The target, a DUF1905 domain-containing protein from Bacteroidota, has this sequence: MKEKYLVNRKCLLVKWEGKGAWTYTPIPEIKQDKNAPFGWVTVSGFIDDYRLEKHKLMPMGDGKLFLSVNATIRKKIRKESGDHVLVKLNVDAPPNELTEELCLCFDMEPPATLKAFEALKEKERRKFLDRIHSSKSEEKKAERIADMMKELAKR

The starting design is a 90-residue minibinder: SNKVIERLKEIFGERMVELFISWLRRFLRRNLGSLSDKELEDEKEDAFEDFRDQAQQVEENMKELGVTEEEIEELKRELFELALEEVRNE

The two are predicted to dock like this:
């Protein structure tokens, strides 16, 4: 079954100078996310037959993003700088909607808390959600949820 | 003070280090740049953990070059603190 990808083309792998410098390819089709903390954009798709899940495109410093291709990926696809790879990417949209978990958390708070969350500007809402969803442990996630609830209660 | 930057340049080259610093400064301005000293004390370690989560790809590259886990953690902490000091003094 054919999926539609925002990027679906052959890309040339290049490498910056320096022994530890990355191998990469520019991805001009996808623009920097000005609302993301690092300006990074999360994508999923493929490099040749290698599946990418929640991979980061990063700013190059000139307003464009690049796709890095680490040694593990290069070994598996048997490619290096100077080679072409087939790149298929879609943007993983950052969540602006509440997960079931967060909905349950808001149910345990006064209704005004959810109303305050819904009244947030998009940038501010994304900041809270991005922080919560980036948590690596359930303990850290719970702490960040509680921090958000406390901040919303001030409103 | 410049030793962490010189070590990172030895590992990655000057351009990659400029990118790392640019990304980290953006993150720090957004998350910690307007905080009082009291608020910063409360939020700094959470921000460091977020930075570490986002640095996984960089960590993988350092491990592939034989940099020890101990040195990797030291470099991340030192770069974070250096960049934070710069952002707070802007």
């Amino acid at each position: 079954m054919k999926e539609k990808y925002l990027v679906n083309r052959k890309c040339l792998l290049v490498k910056w100078e320096g022994k530890g410098a990355w191998t990469y390819t520019p991805i001009p089709e996808i623009k920097q996310d000005k609302n993301a903390p690092f300006g990074w954009v999360t994508v999923s798709g493929f490099i040749d037959d290698y599946r990418l899940e929640k991979h980061k495109l990063m700013p190059m410093g000139d307003g464009k993003l690049f796709l890095s291709v680490n040694a593990t990926i290069r070994k598996k696809i048997r490619k290096e700088s100077g080679d072409h790879v087939l790149v298929k990417l879609n943007v993983d949209a950052p969540p602006n909607e509440l997960t079931e978990e967060l909905c349950l958390c808001f149910d345990m708070e006064p209704p005004a808390t959810l109303k305050a969350f819904e009244a947030l500007k998009e940038k501010e809402r994304r900041k809270f959600l991005d922080r919560i969803h980036s948590s690596k442990s359930e303990e850290k996630k719970a702490e960040r949820i509680a921090d958000m609830m406390k901040e919303l209660a001030k409103r | 003070s410049n030793k962490v930057i010189e070590r990172l340049k030895e590992i990655f080259g000057e351009r990659m280090v400029e990118l790392f610093i640019s990304w980290l400064r953006r993150f720090l301005r957004r998350n910690l740049g307007s905080l009082s000293d009291k608020e910063l004390e409360d939020e700094k370690e959470d921000a460091f953990e977020d930075f570490r989560d986002q640095a996984q790809q960089v960590e993988e590259n350092m491990k592939e070059l034989g940099v020890t886990e101990e040195e990797i953690e030291e470099l991340k902490r030192e770069l974070f603190e250096l960049a934070l000091e710069e952002v707070r003094n802007e």

The target's site combines loops bearing Trp16, Trp22, Pro37, Phe38, Trp40 and Asn70 with strand residues such as His55, Met58 and Phe66. The binder faces it mainly with helices 2 and 3. All structures and binding changes here are computed predictions, not measurements. Each step makes substitutions in the baseline, the best binder so far.

What follows from Phe12 to Met in helix 1 and Asn61 to Glu in helix 3? The modelled interaction gets stronger, and this becomes the baseline. Met12, like Phe12, only grazes the target. Glu61 keeps the contact with target Trp22 and also reaches Asn70, so its extra length may help, though the substitutions are not separated.

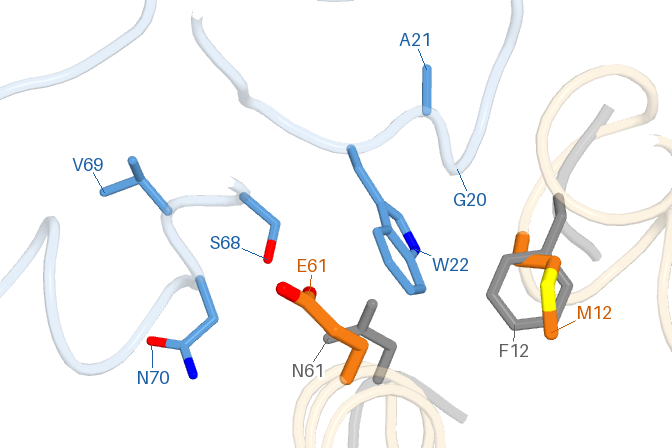
Asn61 to Glu and Phe12 to Met near target Trp22 and Asn70, with old side chains gray, new ones orange and target residues blue. In every panel, a dashed line is a polar contact in that particular model; the discussion ignores those that don't recur across predictions.

How do Leu19 to Ala in helix 2 and Asp53 to Val in helix 3 fare? The modelled interaction gets much weaker. Leu19 lies against target Trp16, Met60 and Phe66, whereas alanine reaches only Met60. Val53 touches target Lys136 but cannot keep aspartate's salt bridge to it. Both losses probably count.

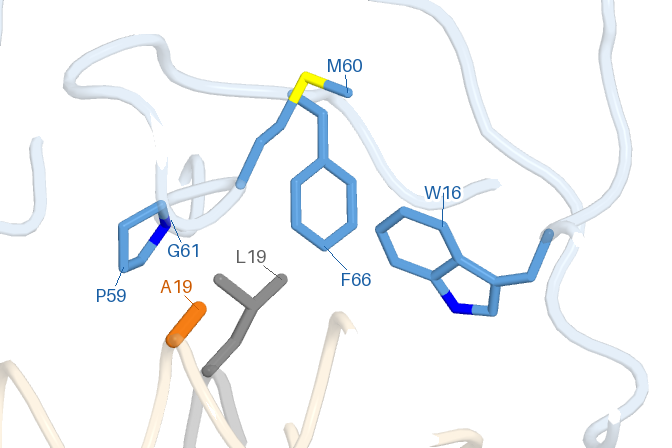
Leu19 to Ala beside target Trp16, Met60 and Phe66.

What about Met12 to Leu, Ala55 to Arg and Glu64 to Ala? They greatly weaken the modelled interaction. In helix 3, Ala64 gives up glutamate's hydrogen bonds to target Asn70, Ala71 and Thr72, while Arg55 finds no lasting partner. Leu12 stays peripheral. The binder also shifts and loses salt bridges, making blame hard to assign.

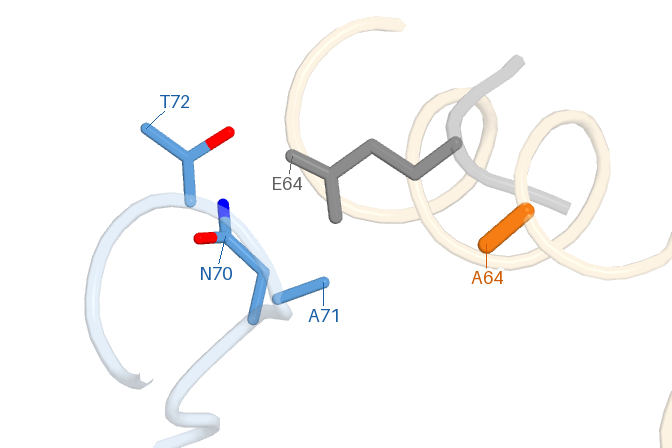
Glu64 to Ala beside target Asn70, Ala71 and Thr72.

Suppose Phe27 goes to Lys in helix 2 and Phe51 to Arg in helix 3? The modelled interaction is far weaker, and the binder can no longer be placed reliably. Both phenylalanines rest on target Phe38, and Phe27 also on Pro37. Charged side chains presumably make poor cover for these nonpolar rings.

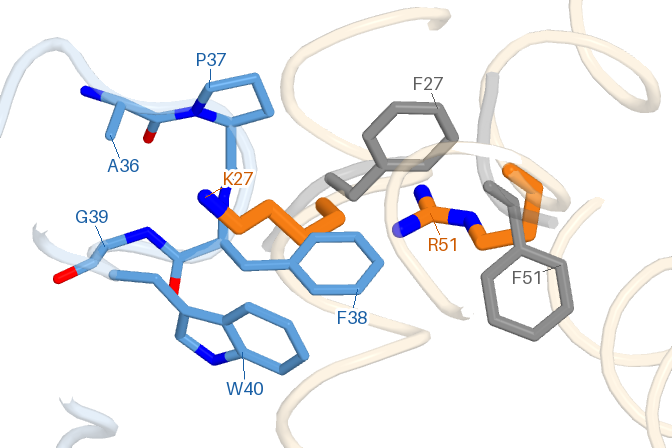
Phe27 to Lys and Phe51 to Arg, laid onto the earlier pose, near target Pro37 and Phe38.

What comes of Arg15 to Lys, Gln54 to Glu and Lys76 to Phe? The modelled interaction strengthens, giving a new baseline. Lys15 in helix 2 stays against target Trp16 but drops a hydrogen bond to Met60's backbone. Glu54 in helix 3 touches target Pro37 as well as Phe38. Position 76 in helix 4 remains off the interface. Binder Asp50 and Asp53 gain salt bridges to target Arg131 and Arg144, so the benefit may be partly indirect.

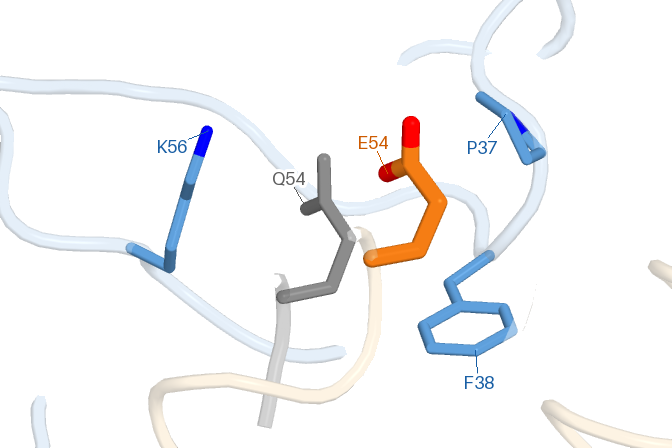
Gln54 to Glu near target Pro37, Phe38 and Lys56.

How does the design take Leu24 to Arg, Asn31 to Ser and Asp46 to Asn? Its modelled interaction weakens sharply. Neutral Asn46 in helix 3 loses the salt bridge to target Arg131. In helix 2, Arg24 loses leucine's faint contact with target Phe38, and position 31 has no steady partner either way. These contacts may not explain so large a drop.

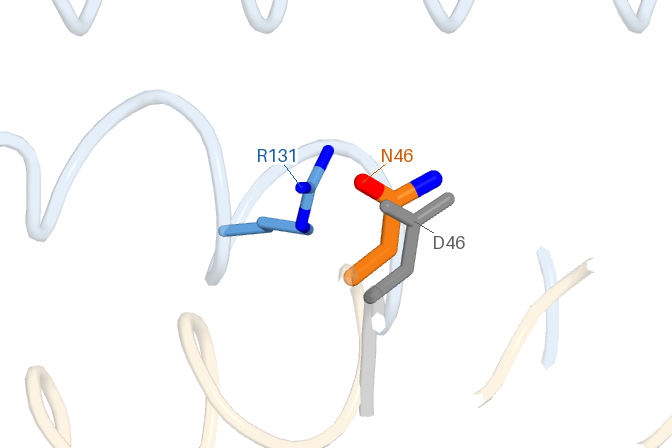
Asp46 to Asn beside target Arg131.

What happens with Glu10 to Asp, Arg30 to Ala and Glu61 to Asp? The modelled interaction gets weaker. Ala30 in helix 2 cannot make arginine's hydrogen bond to the backbone of target Asn35, a plausible cost. Asp61 still touches target Trp22 and hydrogen-bonds to Asn70, while position 10 stays marginal.

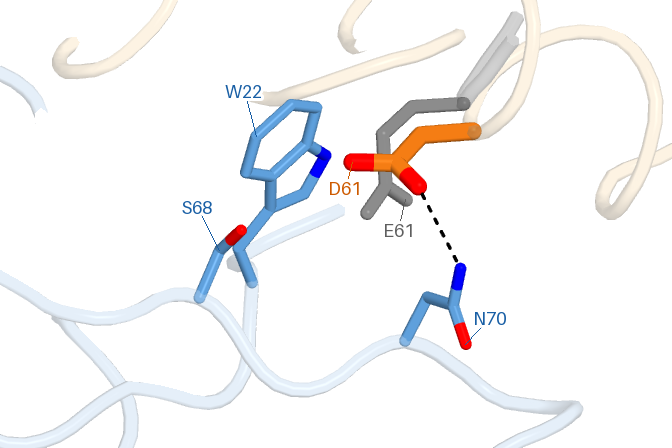
Glu61 to Asp near target Trp22, Ser68 and Asn70.

And Trp23 to Ile in helix 2, with Gln57 to Ile in helix 3? A much weaker modelled interaction results. Ile23 keeps target Phe38, Trp40 and Pro59 but loses Met58, Phe66 and the hydrogen bond to Pro59's backbone. Ile57 touches only target His55, forfeiting glutamine's hydrogen bonds to Ser68 and the Lys56 backbone. Short, branched side chains seem to lack the reach or polarity used here.

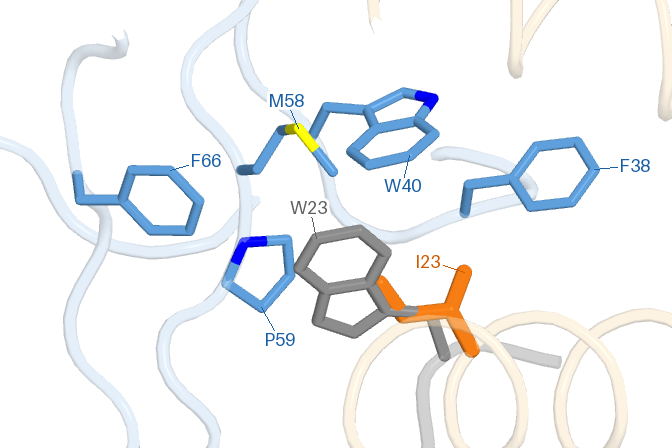
Trp23 to Ile among target Phe38, Trp40, Met58, Pro59 and Phe66.

Where do Asp53 to Glu and Glu64 to Lys lead? They make the modelled interaction weaker. Glu53 keeps its charge yet loses the salt bridge to target Arg144, suggesting that geometry matters too. Lys64 only brushes target Asn70 and Thr72; unlike glutamate, it cannot accept hydrogen bonds through its side chain.

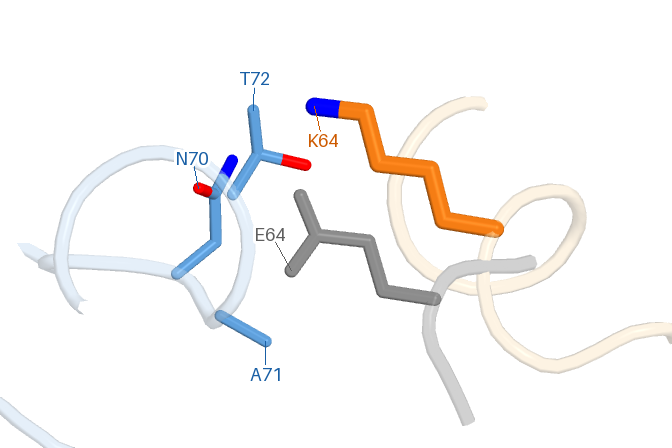
Glu64 to Lys beside target Asn70, Ala71 and Thr72.

What is the effect of Glu10 to Gln and Ile11 to Leu in helix 1? The modelled interaction is essentially unchanged, so the baseline stays. Old and new residues alike merely skim the target around Lys19 and Gly20, and probably contribute little.

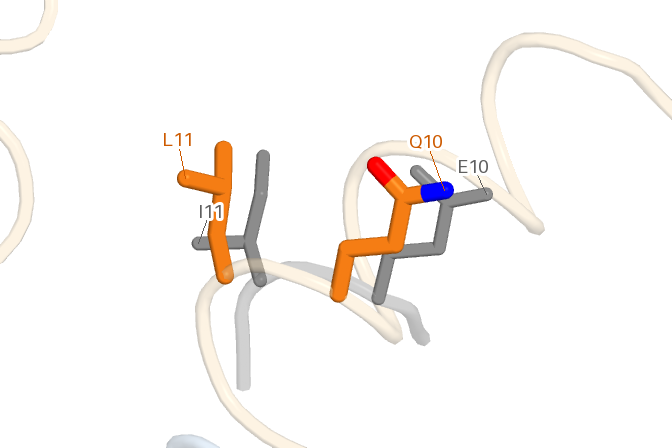
Glu10 to Gln and Ile11 to Leu, with no target residue close enough to draw.

How about Phe48 to Tyr, Glu61 to Asn and Phe76 to Met? The modelled interaction weakens. Positions 48 and 76 have no steady target partner before or after. Asn61 keeps target Trp22 but loses Asn70, again hinting that glutamate fits better. The salt bridges from binder Asp50 and Asp53 also vanish, although others form.

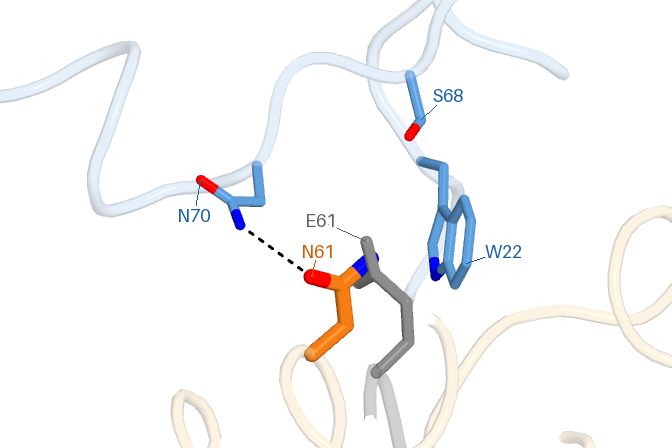
Glu61 to Asn near target Trp22, Ser68 and Asn70.

What do Trp23 to Phe and Arg26 to Asn do in helix 2? They leave the modelled interaction weaker. Phe23 retains target Phe38, Trp40 and Pro59 but loses Met58, Phe66 and the backbone hydrogen bond. Arg26 donates hydrogen bonds to the backbone of target Lys34 and Ala36, whereas the shorter Asn26 has no lasting contact. Either substitution could be responsible.

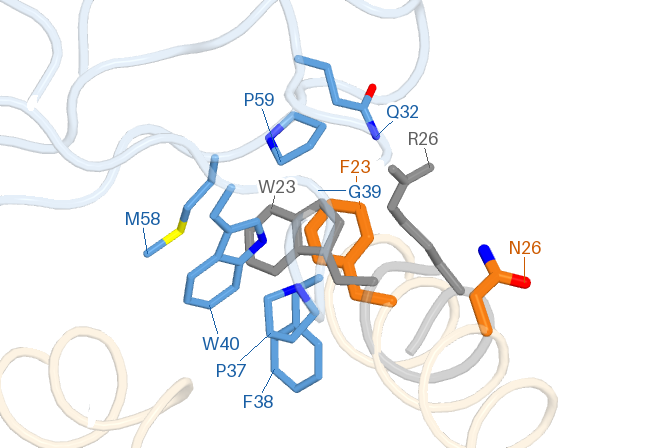
Trp23 to Phe and Arg26 to Asn near target Pro37, Phe38, Trp40 and Pro59.

What if Trp23 to Phe comes with Val58 to Ile in helix 3? The modelled interaction gets stronger, and this pair enters the baseline. Phe23 now covers target Phe38, Trp40, Met58 and Pro59. Ile58 stays against target Trp40 but leaves Trp22. The contacts do not explain the gain, but tryptophan's hydrogen bond appears dispensable, and losing Arg26 becomes the likelier cause of the previous step's decline.

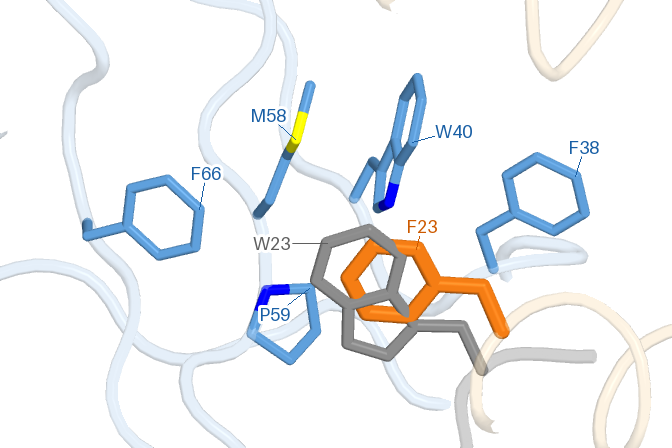
Trp23 to Phe among target Phe38, Trp40, Met58, Pro59 and Phe66.

How do Lys15 to Ala, Ile58 to Arg and Glu61 to Asp play out? The modelled interaction becomes far weaker. Ala15 still touches target Trp16, but the binder shifts. Arg58 leaves target Trp40 for Trp22 and the Gly20 backbone, and Asp61 trades target Trp22 and Asn70 for a salt bridge to Arg74. Binder Leu19 and Phe23 lose aromatic partners, which the new contacts apparently cannot replace.

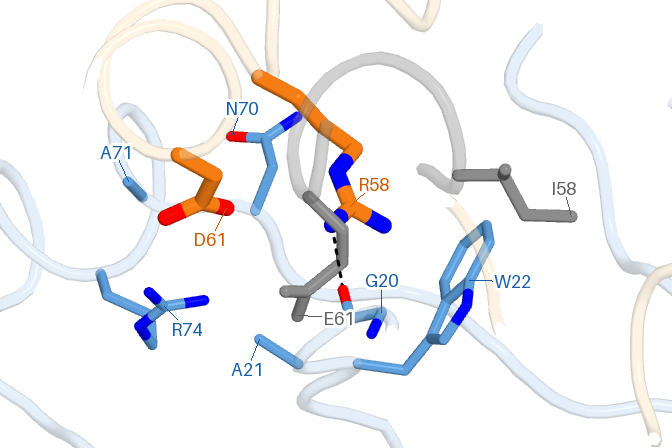
Ile58 to Arg and Glu61 to Asp, with the old binder laid onto the new pose, near target Gly20, Trp22, Asn70 and Arg74.

What results from Phe51 to Leu and Ala55 to Glu in helix 3? The pair weakens the modelled interaction greatly. Both original residues touch target Phe38, and neither replacement does; Glu55 only grazes Trp40. Leucine may be too short, and glutamate too large and polar for alanine's place.

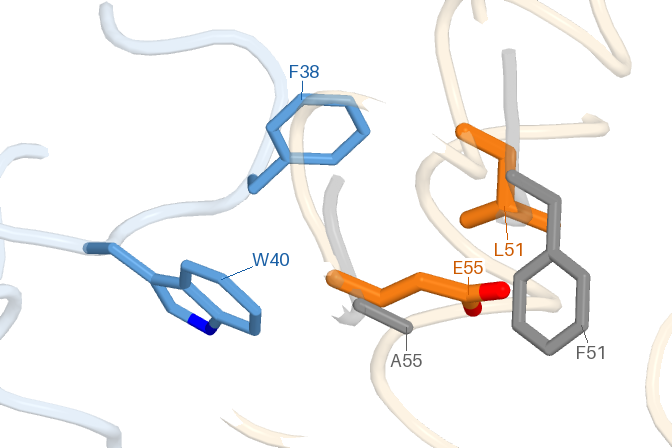
Ala55 to Glu and Phe51 to Leu near target Phe38 and Trp40.

What of Phe27 to Leu and Arg30 to Met in helix 2? Here the modelled interaction is much weaker. Leu27 keeps target Phe38 but loses Pro37. Met30 touches that proline, yet cannot supply arginine's hydrogen bonds to the backbone of target Lys34 and Asn35. Nonpolar contact alone seems insufficient on this loop.

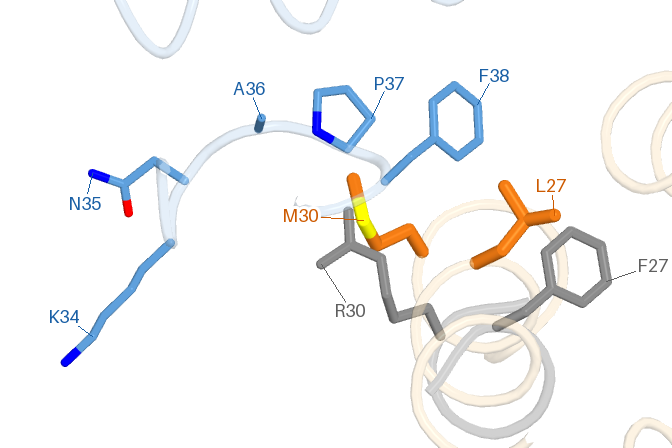
Arg30 to Met and Phe27 to Leu along target Lys34 to Phe38.

The best design carries Phe12 to Met, Arg15 to Lys, Trp23 to Phe, Gln54 to Glu, Val58 to Ile, Asn61 to Glu and Lys76 to Phe. Its modelled interaction is far stronger than the starting design's, and its interface is confidently predicted: SNKVIERLKEIMGEKMVELFISFLRRFLRRNLGSLSDKELEDEKEDAFEDFRDEAQQIEEEMKELGVTEEEIEELFRELFELALEEVRNE

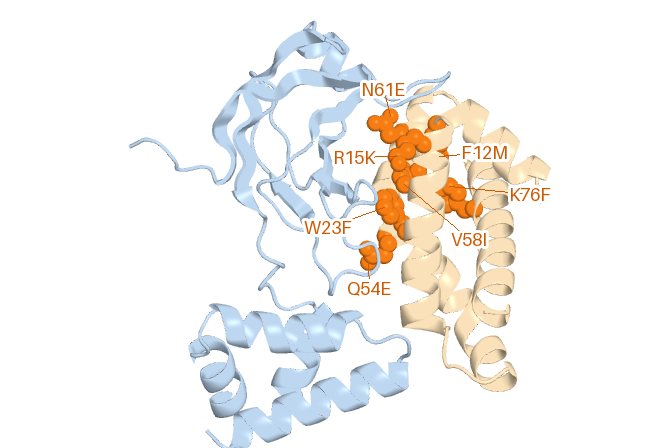
The final complex, with the target pale blue, the binder pale orange and side chains that differ from the start as orange spheres.

Because substitutions come in groups, the lessons for single positions are inferences. The predictions favor a nonpolar core on the binder: Leu19 against target Trp16, Met60 and Phe66; an aromatic ring at 23 against target Phe38, Trp40, Met58 and Pro59; Phe27, Phe51 and a small Ala55 around target Phe38; and an aliphatic residue at 58 beside target Trp40.

Around that core, they favor polar side chains with enough reach. Binder Arg26 and Arg30 hydrogen-bond to the target backbone between Lys34 and Pro37, Gln57 to target His55 and Lys56, and Glu61 and Glu64 to target Asn70 and Thr72. Aspartates at 46 and 53, which pair with basic target residues in earlier baselines, also look worth keeping. The predictions disfavor introducing charge into the core, trimming its leucine or phenylalanines, and removing the surrounding hydrogen-bonding groups, even when new contacts appear in exchange.